Client: My minibinder covers a patch of strands and adjoining loops on a ricin B lectin domain-containing protein from Rhizoctonia solani.

The target: MEVNASTGKVFGHQANGSKSQQWNLRPTSVGTCMSIRLLNGGMTGVSDVKQDEVVKASSLYNLNFMLILIRADKGFWIGHLSNPFLVYDLRGGNPADGTEICLWPKNDLEHQKWYFDPV

The starting binder: SLPKRIVKKFINLIEKYEKKGRSVRIIYLFILSNLNEYEYLAMKLGVKKKDIKYVVKKVDKEIKKLAKKKGVPLDEFSVRISYKDLQ

Modelled complex:
């Protein structure tokens, strides 16, 4: 998972060790929710919690950034508090660099199951 | 009481993950996901909101206490996020 900080695009990319592939996990004040934040501020989220909504990175107030980690058989689904059945999905399972991430109904495919590796 | 017994089950789960050699930060993510599942099921079963909040608060406190003991902060930490295990 990588970000272009200048455009706010969040996408899949081959691992390269760059700072644009590092994220800050931060608990929120809402129950057990987490935020996934850029190193220099801002957070991942969506303008609306609905199917096919594109995941972005922004410091805007109107992003839905309160995330719930749901344990999968391997890794985690990344859901939203308001509708945890819509999760971060690498669109079409496409492994190409630059593939966007969207909200999609939770399924068992590997491109919805995210691994978190502390740095 | 029932809330206190549930807290003890979560503490035992923390200890289980620690015995498996998992880092405190990974344990924290697993515990948070289990707390989310507990909240969902407890609400469906009509458990009082105050008892649910007690469990969540106490378990969060215990995992943060473990993190402090190990010198590993949980208030914010850096991760890499991948959709497939690269090992």

How do they meet?

Consultant: The binder's second helix lies across target L25, I70 and F76, while its strand pairs with the backbone around target W23 and D117. Every structure and outcome here is a computational prediction, with no assay behind it.

Client: Take I81V. That strand isoleucine nestles among target M1, W23, I36, W114 and F116.

Consultant: It is predicted to bind worse. Valine keeps the backbone hydrogen bond to target M1 but loses I36, probably being too short to fill this hydrophobic pocket.

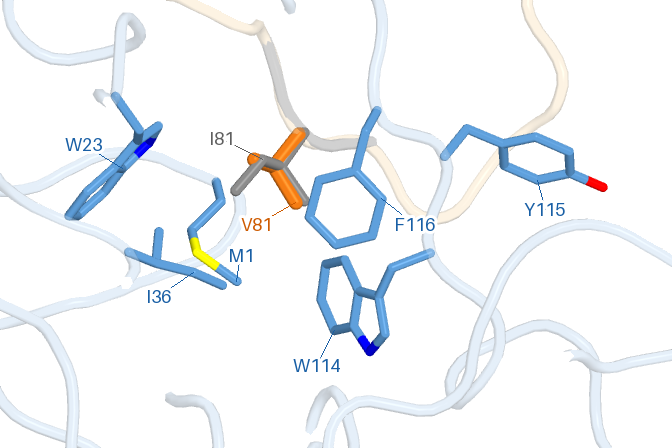
I81V beside target W23, I36 and W114, with the old side chain gray, the new orange and target residues blue. The close-ups each come from a single predicted structure, whose polar contacts are dashed; the description keeps to bonds found in a majority of the models.

Client: And E76S, in the loop resting on target N24 and R26?

Consultant: Predicted binding is worse. Serine only grazes that stretch, so glutamate's reach, and perhaps its charge near target R26, seems useful.

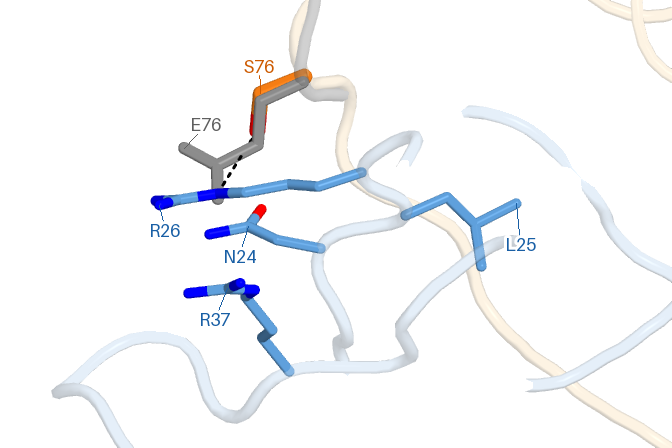
E76S with target N24, L25 and R26.

Client: What about L35S? The helical leucine leans on target T32.

Consultant: The design is predicted to bind far worse, with no reliable placement on the target. That small contact hardly explains it; leucine may also support the binder's fold.

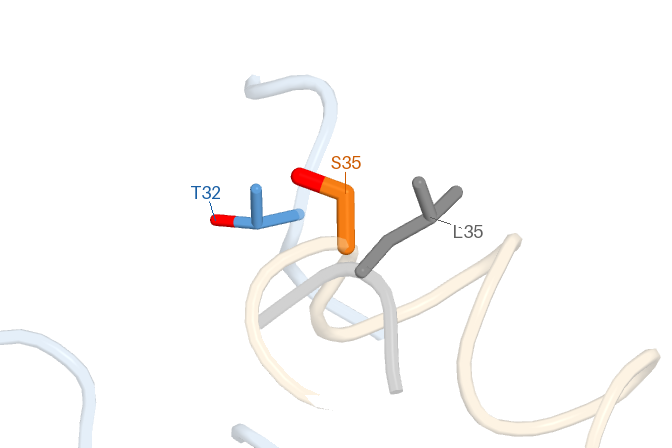
L35S next to target T32.

Client: Y83 lies against target L90, H111 and W114. What does Y83K do?

Consultant: Predicted binding is about the same. Lysine keeps those neighbors and hydrogen-bonds to the target backbone at E110, H111 and K113, possibly compensating for the lost ring.

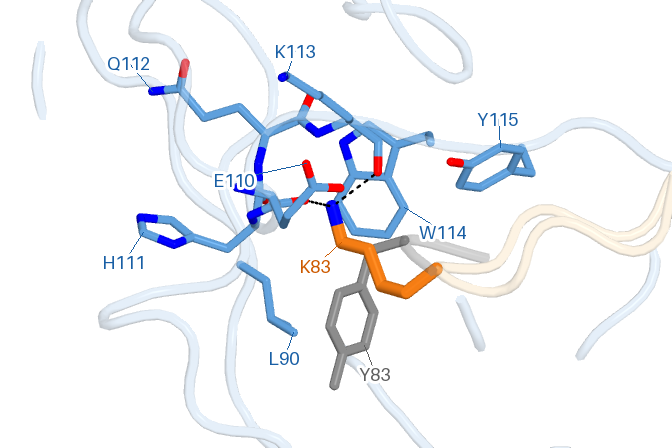
Y83K among target L90, H111 and W114.

Client: And L86M, where leucine just brushes target A15?

Consultant: It is predicted to bind much as before. Methionine finds no lasting contact, and there was little to lose.

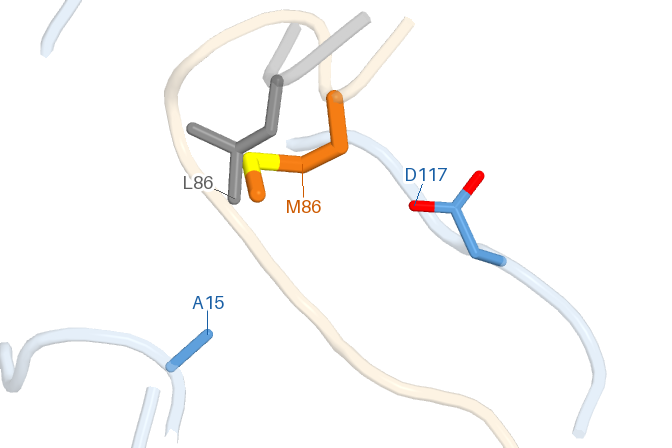
L86M with target A15 and D117.

Client: Consider R25V+S82V. Binder R25 touches target P118, and S82 pairs with the backbone of target Y115.

Consultant: Together they are predicted to bind worse. Both contacts survive and V82 adds packing on target Y115, while binder F30 and V79 slip off target F76 and P118. Neither mutation can be singled out.

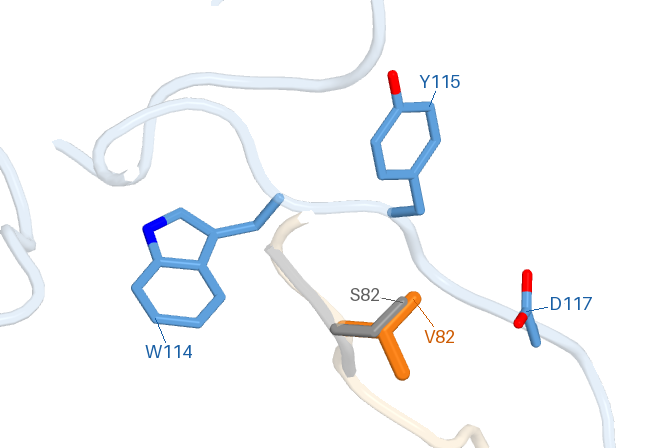
S82V near target W114, Y115 and D117.

Client: How about L29P+F30M+E76Q? L29 sits on target L25, F76 and F116, F30 on target R71 and F76, and E76 on target N24 and R26.

Consultant: This design is predicted to bind far worse, and its position is uncertain. Proline disrupts helices, making it a plausible but unproven cause.

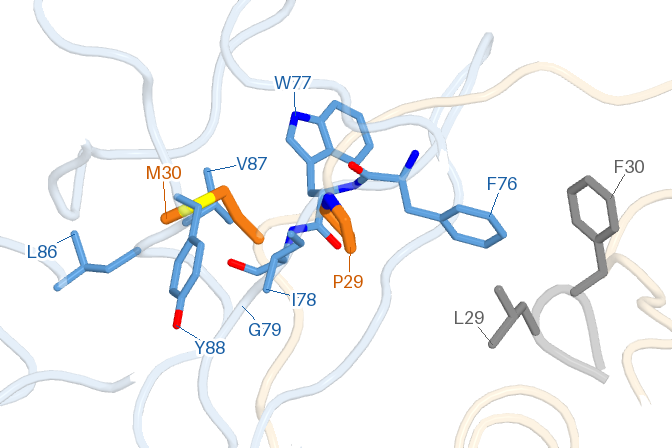
L29P and F30M laid onto the earlier pose, near target F76, W77 and I78.

Client: And L29I+E37R+I81L? L29 and I81 fill their hydrophobic sites, while E37 has no stable partner.

Consultant: Predicted binding is essentially unchanged. I29 keeps leucine's partners, R37 hydrogen-bonds to the backbone of target R71, and L81 trades target W23 for I78 while retaining I36. Similar-sized hydrophobes seem tolerated, though effects could cancel.

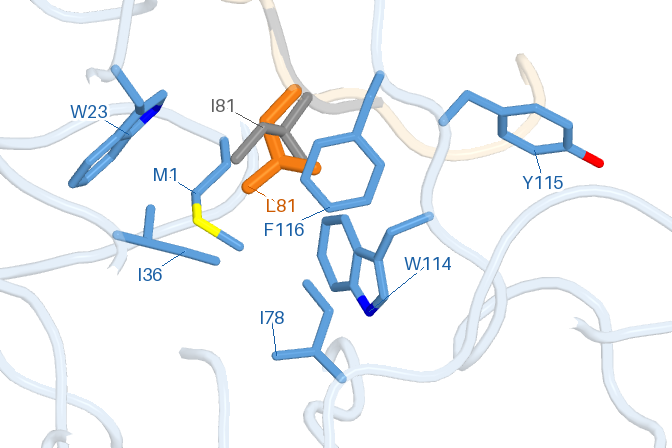
I81L among target I36, I78, W114 and F116.

Client: What of E15K+L32I+R80V? E15 makes no steady contact, L32 touches target T32 and M34, and R80 lies on target Q22 while pairing with D117's backbone.

Consultant: The combination is predicted to bind better and becomes the parent sequence. K15 stays free, I32 merely skims target T32, V80 keeps only the backbone bond, and binder S33 gains target L69. The contacts don't explain the gain, although valine's preference for strands might contribute.

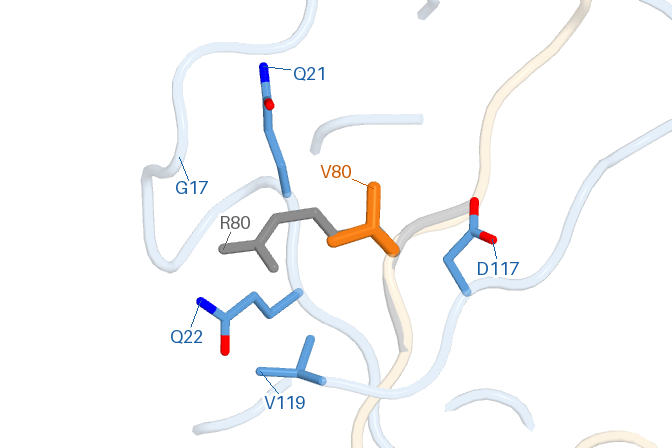
R80V with target Q22 and D117.

Client: On that parent sequence, try S33E+I81V. S33 tucks against target L69, I70, R71 and F76, and I81 occupies its pocket.

Consultant: Predicted binding is far worse, with no dependable arrangement. I81V was already unfavorable alone, and a larger, charged residue may also crowd serine's snug site.

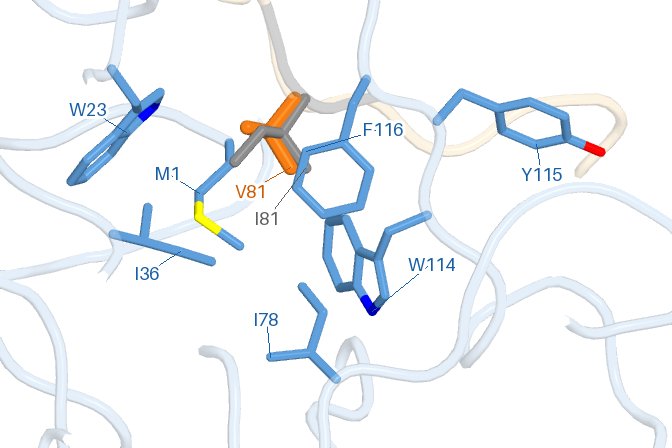
I81V with target W23, I36 and F116.

Client: And N12K+F30I? N12 has no regular target contact, and F30 now rests only on target F76.

Consultant: This pair is predicted to bind better, so both join the parent sequence. I30 touches target R71 as well as F76, while K12 remains off the interface. Isoleucine may fit more neatly, but its share cannot be separated from lysine's.

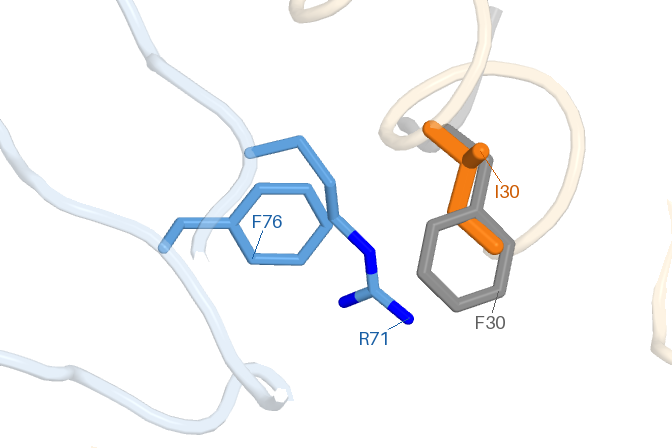
F30I beside target R71 and F76.

Client: What about I26L+F77Y+I81V? I26 meets target P118, F77 pairs with and lies against target L25, and I81 is in its pocket.

Consultant: They are predicted to bind far worse. Y77 preserves phenylalanine's contacts, but L26 leaves target P118, V81 again misses target I36, and binder I30 and E76 lose target F76 and R26. Several small losses probably add up.

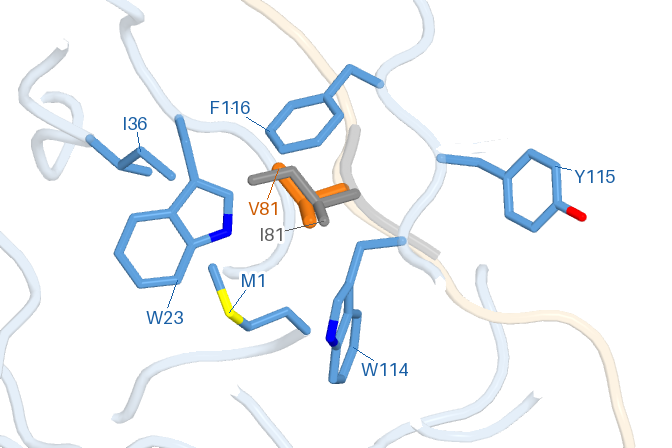
I81V amid target M1, W23, I36 and W114.

Client: And R25F alone, where arginine touches target P118?

Consultant: It is predicted to bind worse. The ring adds target L25 and F116, yet binder I26 loses target P118, and binder N36 its hydrogen bond to target L69. The new packing may nudge the helix out of place.

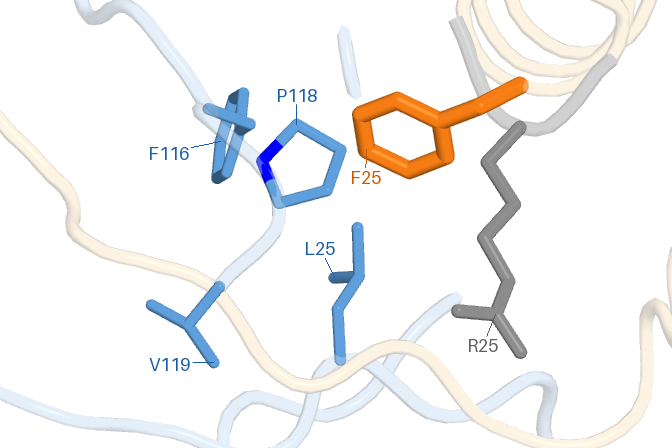
R25F with target L25, F116 and P118.

Client: V79 pairs with target W23 and contacts its side chain, along with L25, F116, D117 and P118. What does V79N do?

Consultant: Predicted binding is far worse, and no convincing complex emerges. A polar amide likely suits neither these largely hydrophobic surroundings nor the strand.

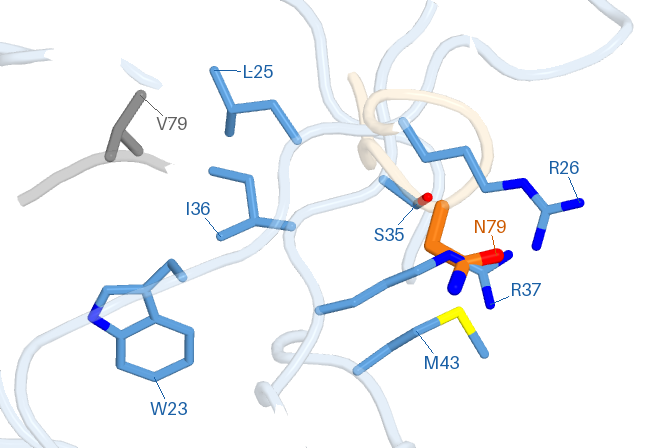
V79N laid onto the earlier pose, near target W23, L25 and R26.

Client: How about L29Y+F77I+L86F? L29 contacts target L25, F76 and F116, F77 lies on target L25, and L86 now reaches target P95, E110 and H111.

Consultant: The design is predicted to bind far worse and has no trustworthy placement. Tyrosine may be too bulky for leucine's site, though the other mutations could matter too.

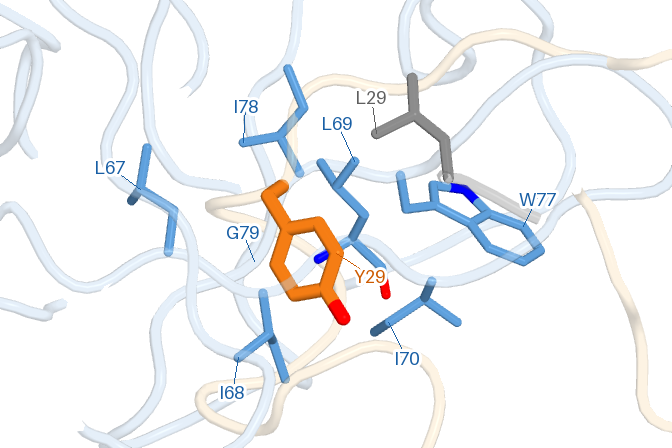
L29Y laid onto the earlier pose, near target I68, L69 and I70.

Client: And L35S+S82I, changing the leucine by target T32 and the serine paired with target Y115?

Consultant: It is predicted to bind far worse, without a settled position. L35S did the same alone, so this says little about isoleucine.

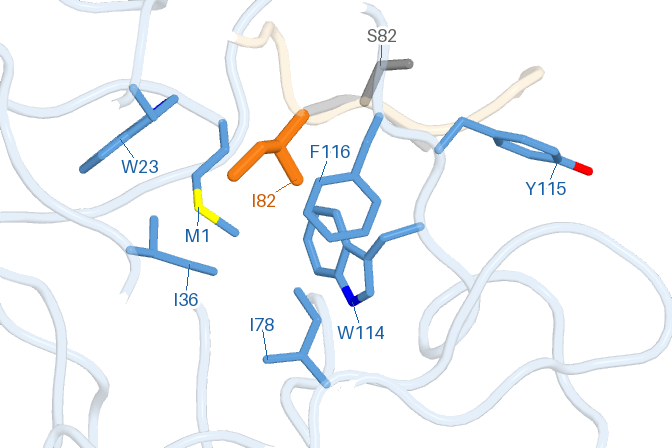
S82I near target W114, Y115 and F116.

Client: What about E37S? That helical glutamate holds no lasting target contact.

Consultant: It is predicted to bind better and enters the parent sequence. Serine only brushes target I70, and binder S78 gains packing on target V119. Removing an unpartnered charge beside a hydrophobic patch may help, but the contacts don't settle it.

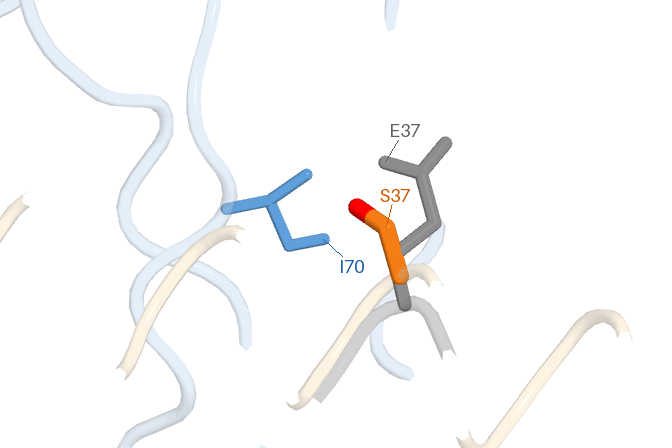
E37S beside target I70.

Client: Which design is best overall?

Consultant: That one, carrying N12K+E15K+F30I+L32I+E37S+R80V. It is predicted to bind far better than the start, with a confidently modelled interface.

Its sequence: SLPKRIVKKFIKLIKKYEKKGRSVRIIYLIIISNLNSYEYLAMKLGVKKKDIKYVVKKVDKEIKKLAKKKGVPLDEFSVVISYKDLQ

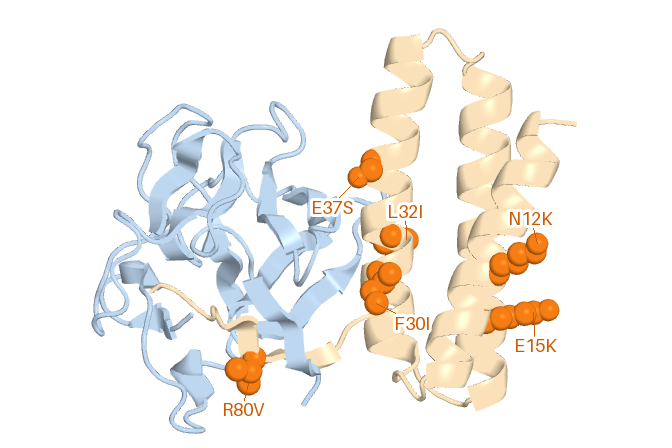
The final complex, target pale blue and binder pale orange, with side chains that differ from the start as orange spheres.

Client: So what does this target want from a binder?

Consultant: The predictions favor a strand, binder residues 77 to 82, that pairs with the target's backbone. It needs a hydrophobe such as valine at 79, and isoleucine or possibly leucine at 81 to reach target I36. Just before it, glutamate beats serine at 76.

On the binder's helix, they favor leucine or isoleucine at 29 against target L25, F76 and F116, and serine rather than glutamate at 37. The best design also has isoleucine at 30 and a small serine at 33. Keep R25 and L35 despite their modest contacts.

Avoid shortening 81, putting polar residues at 35 or 79, or placing phenylalanine at 25. Proline or tyrosine at 29 and glutamate at 33 are suspect, though seen only in combinations. Extra contacts alone do not ensure better predicted binding.